A nanobody against a Mesorhizobium DUF2384 domain-containing protein

Target sequence: MHVAAPDARQGAGQPTIPVELEAFFAVAEKWHLSTEEQITLLGSPGRSTFFKWKKEGGTPPPDTRERVSHMLGIWKSLRILFTQDERGEAWVRAKNRYFDGASALDVMLEGMSGIIRVRRYLDAQRGA

Starting nanobody, numbered sequentially along its chain: QVQLQESGGGLVQAGGSLRLSCAASGNISMILLMGWYRQAPGKEREFVASITLFLKTRYADSVKGRFTISRDNAKNTVYLQMNSLKPEDTAVYYCAVEALPGGVSGDSQIYWGQGTQVTVSS

All structures and binding effects here are computed, not measured.

1. What does S29V/L32F do in CDR1, where Ser29 makes a backbone hydrogen bond with target Lys76 and Leu32 packs against target Val19 and Glu20? Prediction: the design is far inferior by the score, with no reliable pose. Phenylalanine may crowd the space that leucine fills, but either substitution could be responsible.

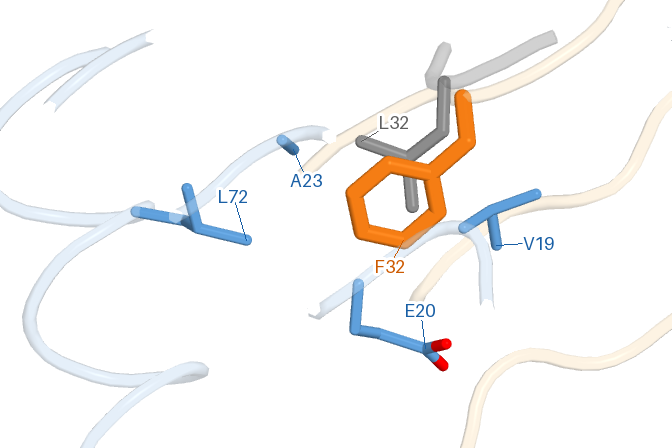
L32F beside target Val19 and Glu20, with the old side chain gray, the new one orange and target residues blue. Each close-up shows one of several predicted models, with close polar atoms joined by dashes; the text follows the consensus of the predictions, so the two can differ.

2. In CDR3, Glu98 touches target Val19 and lies near the like charge of target Glu20; how does E98F fare? Prediction: the modelled interaction gets weaker, and its geometry becomes uncertain. Removing the repulsion is apparently not enough, perhaps because a rigid, nonpolar ring is a poor neighbor for a carboxylate.

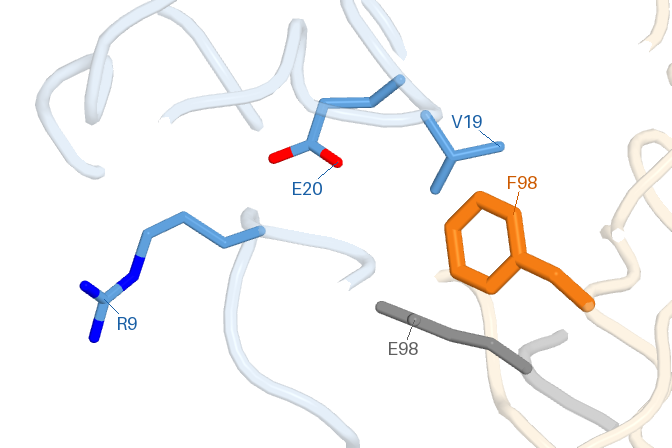
E98F with target Arg9, Val19 and Glu20.

3. What follows from F54I/K56N in CDR2, given that Phe54 rests on target Ala23, Ala26, Val27, Lys30 and Trp75, and Lys56 forms a salt bridge with target Glu22? Prediction: computed affinity decreases sharply, and no dependable pose emerges. Isoleucine probably covers this hydrophobic patch less fully and asparagine lacks the charge, though the two effects cannot be separated.

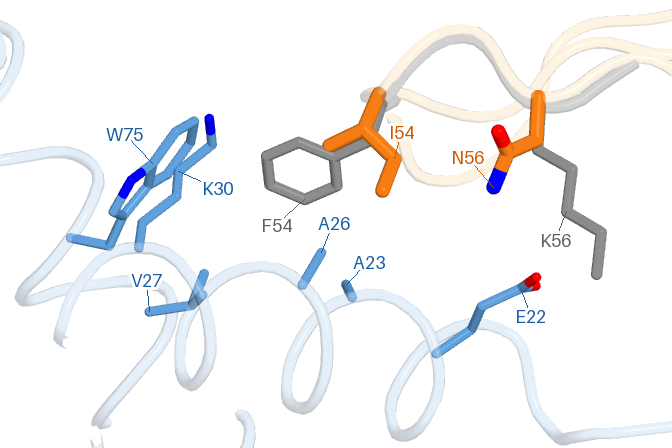
F54I/K56N laid onto the earlier pose, near target Glu22, Ala23, Val27 and Trp75.

4. Ile28 has no lasting target contact, while Ser50 touches target Ala8 and hydrogen-bonds to its backbone; what comes of I28S/S50E? Prediction: the design is inferior by the score and cannot be placed confidently. A longer, charged side chain may fit badly against Ala8, or losing Ile28 may unsettle CDR1.

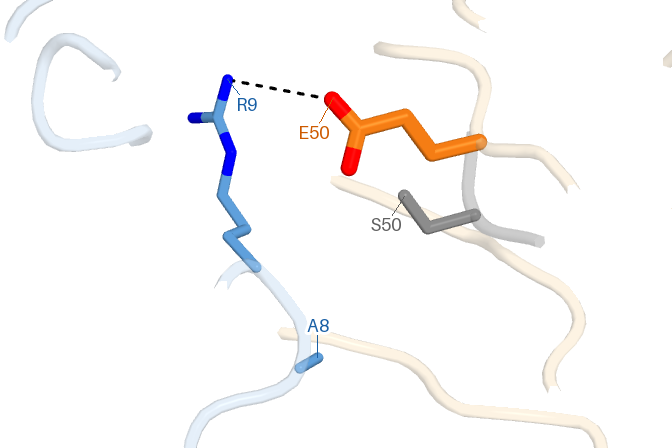
S50E with target Ala8 and Arg9.

5. How about I28V/L33E, which trims the same isoleucine and replaces a leucine lying against target Ala8? Prediction: the modelled interaction gets much weaker, again without a trustworthy pose. Putting a charge into a nonpolar contact is a plausible cause, although Val28 may contribute.

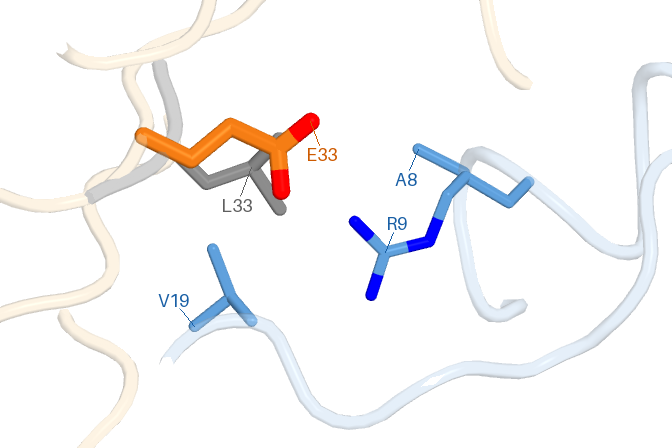
L33E with target Ala8, Arg9 and Val19.

6. What happens with E98K/D107E, which reverses the charge near target Glu20 and lengthens the CDR3 residue that pairs with target Arg65? Prediction: computed affinity increases, and this design becomes the incumbent. Lys98 still touches target Val19 and now forms a salt bridge with Glu20, while Glu107 keeps the bridge to Arg65 and also packs against it. Turning repulsion into attraction, as phenylalanine could not, likely helps, but the gain belongs to the pair.

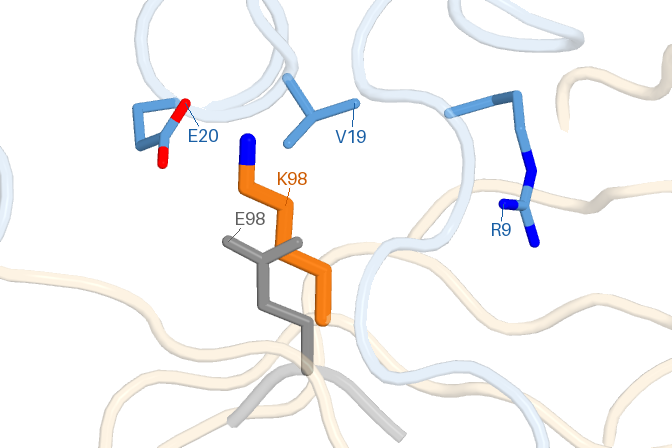
E98K with target Arg9, Val19 and Glu20.

7. Where does L32V/G103A lead, when Leu32 leans on target Val19 and Glu20, and Gly103 in CDR3 only grazes target Arg119? Prediction: it is far inferior to the incumbent by the score, with an unresolved pose. Valine may be too short, or alanine may restrict the loop. Together with the first design, this hints that position 32 needs leucine's shape, though neither isolates it.

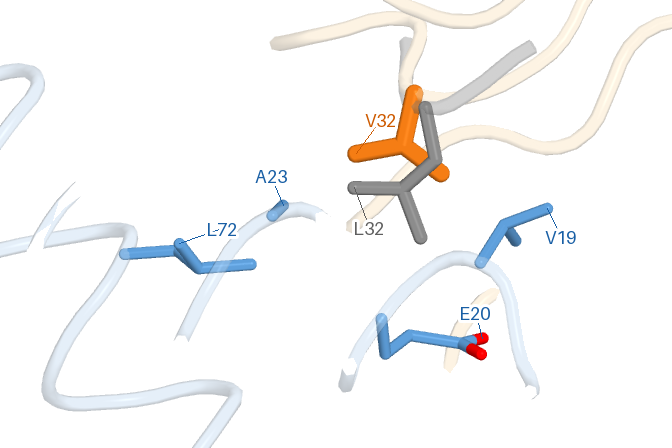
L32V with target Val19, Glu20, Ala23 and Leu72.

8. In the incumbent, Ser29 retains its backbone bond with target Lys76, and Arg58 in CDR2 has no stable target contact; what does S29D/R58W bring? Prediction: the modelled interaction gets stronger, and both substitutions are carried forward. Asp29 keeps the backbone bond and adds a salt bridge with target Arg119, while Trp58 lies against target Gly13, Gln14 and Pro15. The pose shifts, bringing binder Thr52 against target Glu22. The charge pair and the added packing could each help.

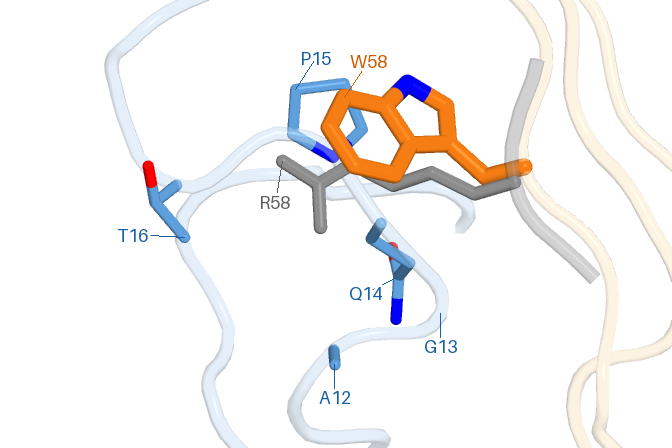
R58W with target Gly13, Gln14 and Pro15.

9. What is the effect of M30Q/L33A in CDR1, where Met30 contacts target Leu72 and Lys76, and Leu33 now sits against target Val19? Prediction: computed affinity is about unchanged, so the incumbent stays. Gln30 preserves methionine's contacts and adds a hydrogen bond to the backbone of Leu72, whereas Ala33 hardly reaches Val19. A gain may offset a loss, or both may matter little.

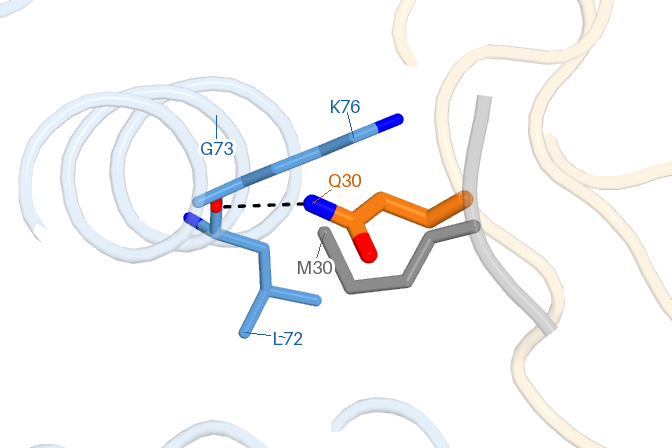
M30Q with target Leu72, Gly73 and Lys76.

10. And M30V/G102R, which shortens that methionine and gives a side chain to a CDR3 glycine with no persistent target contact? Prediction: the design is superior by the score and takes over as incumbent. Val30 touches only target Leu72, and Arg102 comes near the like charge of target Arg126, so their own contacts do not explain the gain. An accompanying shift in pose, which brings binder Leu100 onto Leu72, might.

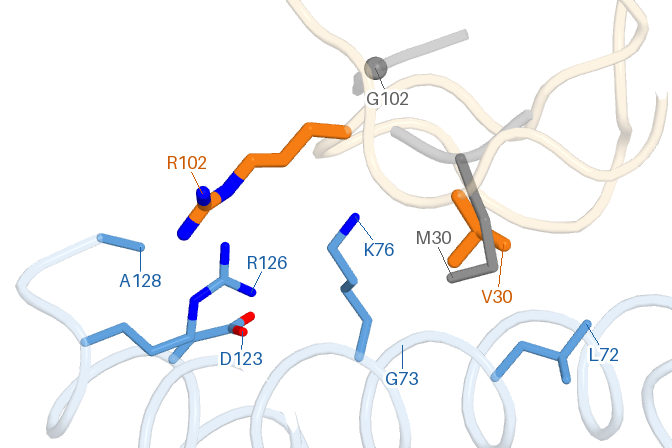
M30V/G102R with target Leu72, Lys76, Asp123 and Arg126.

11. Ser50 no longer holds a steady contact with the target; what does S50W make of that? Prediction: the modelled interaction gets weaker. Trp50 does reach target Pro15, but accommodating its bulk may cost more than the contact returns. As with glutamate earlier, a larger residue here accompanies a loss.

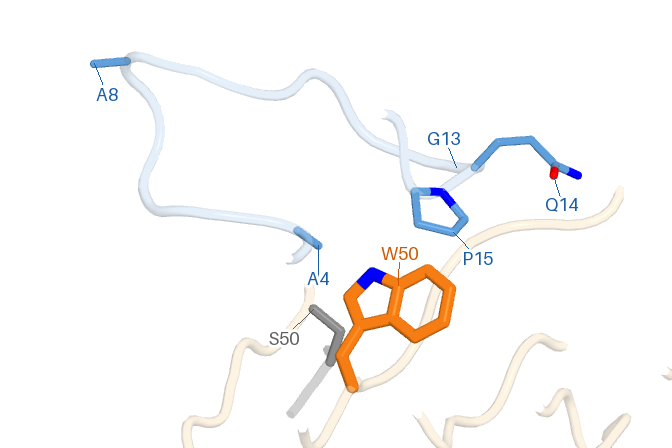
S50W with target Ala8, Gln14 and Pro15.

12. How does V30H/L100Y compare, given that Val30 touches target Leu72, and Leu100 in CDR3 touches target Ser69 and Leu72? Prediction: computed affinity decreases greatly. His30 contacts target Leu72 and Lys76 and hydrogen-bonds to the backbone of Gly73, while Tyr100 keeps leucine's partners. The pose moves: binder Trp58 picks up target Gly13 and Pro15, Arg102 leaves target Arg126, and Leu53 loses target Trp75. That lost hydrophobic contact may outweigh the additions.

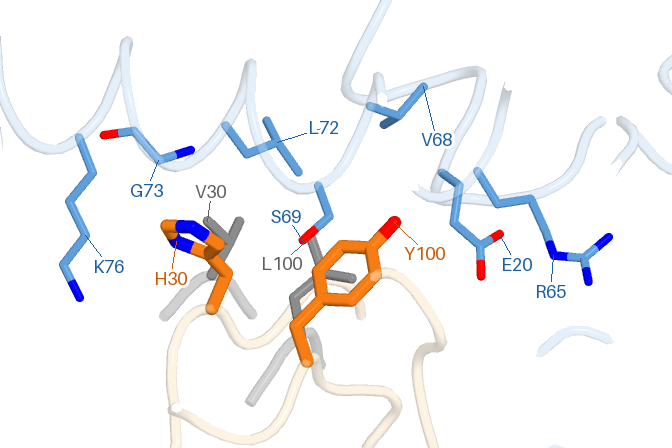
V30H/L100Y with target Ser69, Leu72, Gly73 and Lys76.

13. Ile110 in CDR3 packs against target Pro6; what changes with I110Y? Prediction: the design is roughly level with the incumbent by the score and is not kept. Tyr110 touches target Ala5 as well as Pro6, suggesting that extra coverage of this terminal loop adds little.

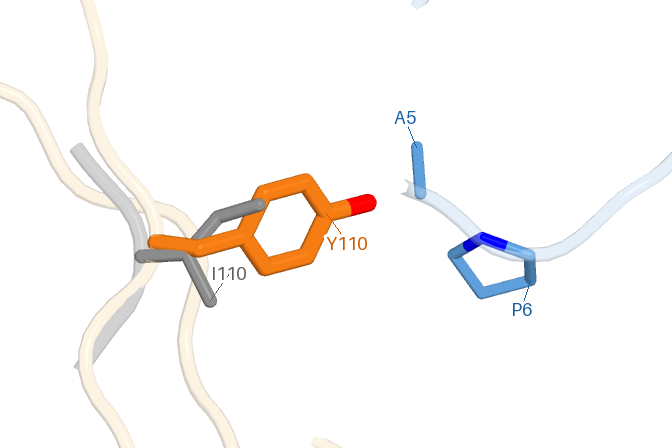
I110Y with target Ala5 and Pro6.

14. What results from D29S/E107L, where Asp29 pairs with target Arg119 and makes a backbone bond with target Lys76, and Glu107 pairs with target Arg65? Prediction: the modelled interaction gets weaker. Ser29 only brushes Lys76 and Arg119, and Leu107 packs against Arg65 without a salt bridge. The pose shifts, and binder Gly103 gains a backbone hydrogen bond with Arg119. The lost charge pairs probably explain the decline, in unknown shares.

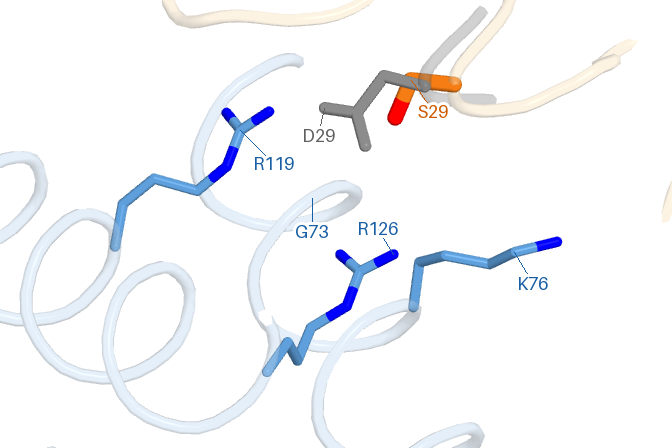
D29S with target Lys76 and Arg119.

15. What does L100Y do alone, replacing the leucine against target Ser69 and Leu72 while Val30 stays? Prediction: computed affinity increases, making this the incumbent. Tyr100 has the same partners, perhaps covering them better with its ring, and framework Tyr37 gains a hydrogen bond to the backbone of target Pro6. The loss in design 12 therefore points to His30, alone or in combination with Tyr100; the two may compete for room around Leu72.

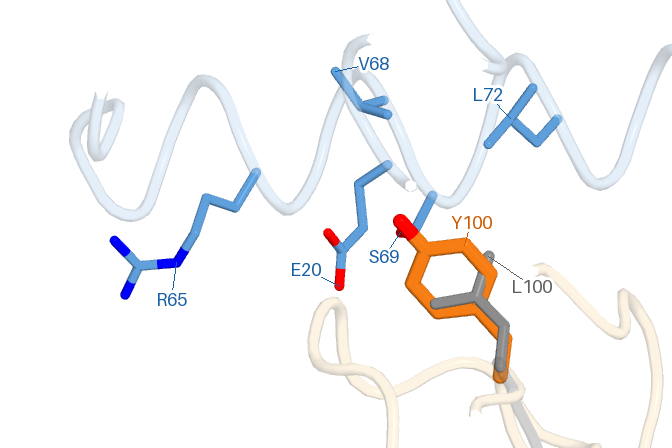
L100Y with target Ser69 and Leu72.

16. Trp58 now lies against target Arg9 and Thr16; how does W58Q turn out? Prediction: the modelled interaction is about as strong as before, and tryptophan is retained. Gln58 touches Arg9 and hydrogen-bonds to the backbones of target Ala8 and Arg9. Polar contacts seem able to stand in for aromatic packing along this loop.

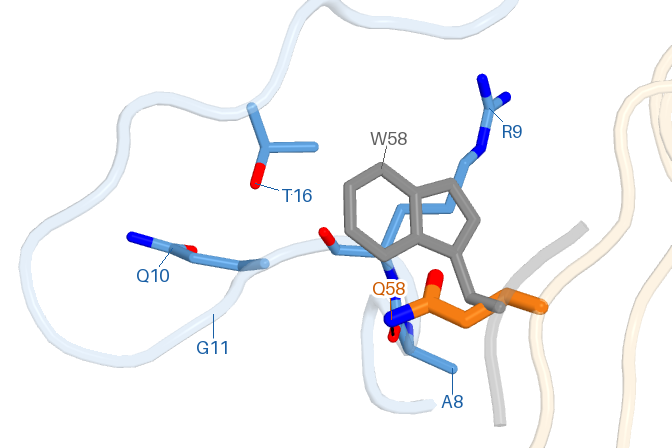
W58Q with target Ala8, Arg9 and Thr16.

The best design overall is design 15, carrying S29D/M30V/R58W/E98K/L100Y/G102R/D107E. It is far superior to the start by the score, and its interface is predicted with confidence.

Final sequence: QVQLQESGGGLVQAGGSLRLSCAASGNIDVILLMGWYRQAPGKEREFVASITLFLKTWYADSVKGRFTISRDNAKNTVYLQMNSLKPEDTAVYYCAVKAYPRGVSGESQIYWGQGTQVTVSS

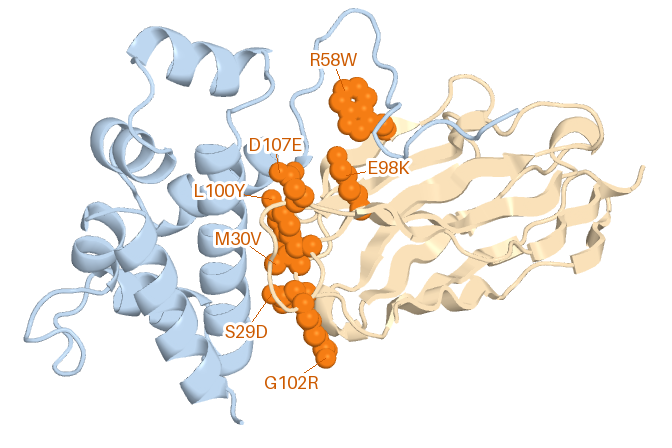
The final complex, with the target pale blue, the binder pale orange and side chains that differ from the start shown as orange spheres.

What does this target want from a binder? The predictions favor hydrophobic cover for its helices: binder Phe54 over target Ala23, Ala26, Val27, Lys30 and Trp75, Leu53 on Trp75, and Leu32 against Val19 and Glu20. Around target Leu72, they favor compact Val30 together with aromatic Tyr100, the latter being the only gain isolated to a single substitution.

They also favor complementary charges: binder Lys98 facing target Glu20, which binder Ser108 also hydrogen-bonds, and acidic residues at binder positions 29 and 107 facing target Arg119 and Arg65. The target's N-terminal loop, held by binder Tyr37 and Trp58, appears less demanding, accepting glutamine at binder position 58 and tyrosine at 110.

On the binder, the predictions argue against phenylalanine at 98, bulk at 50, and histidine at 30 alongside Tyr100. Less certainly, because the substitutions came in pairs, they discourage resizing Leu32, putting an acid at 33, replacing Phe54 and Lys56 together, or removing the acids at 29 and 107.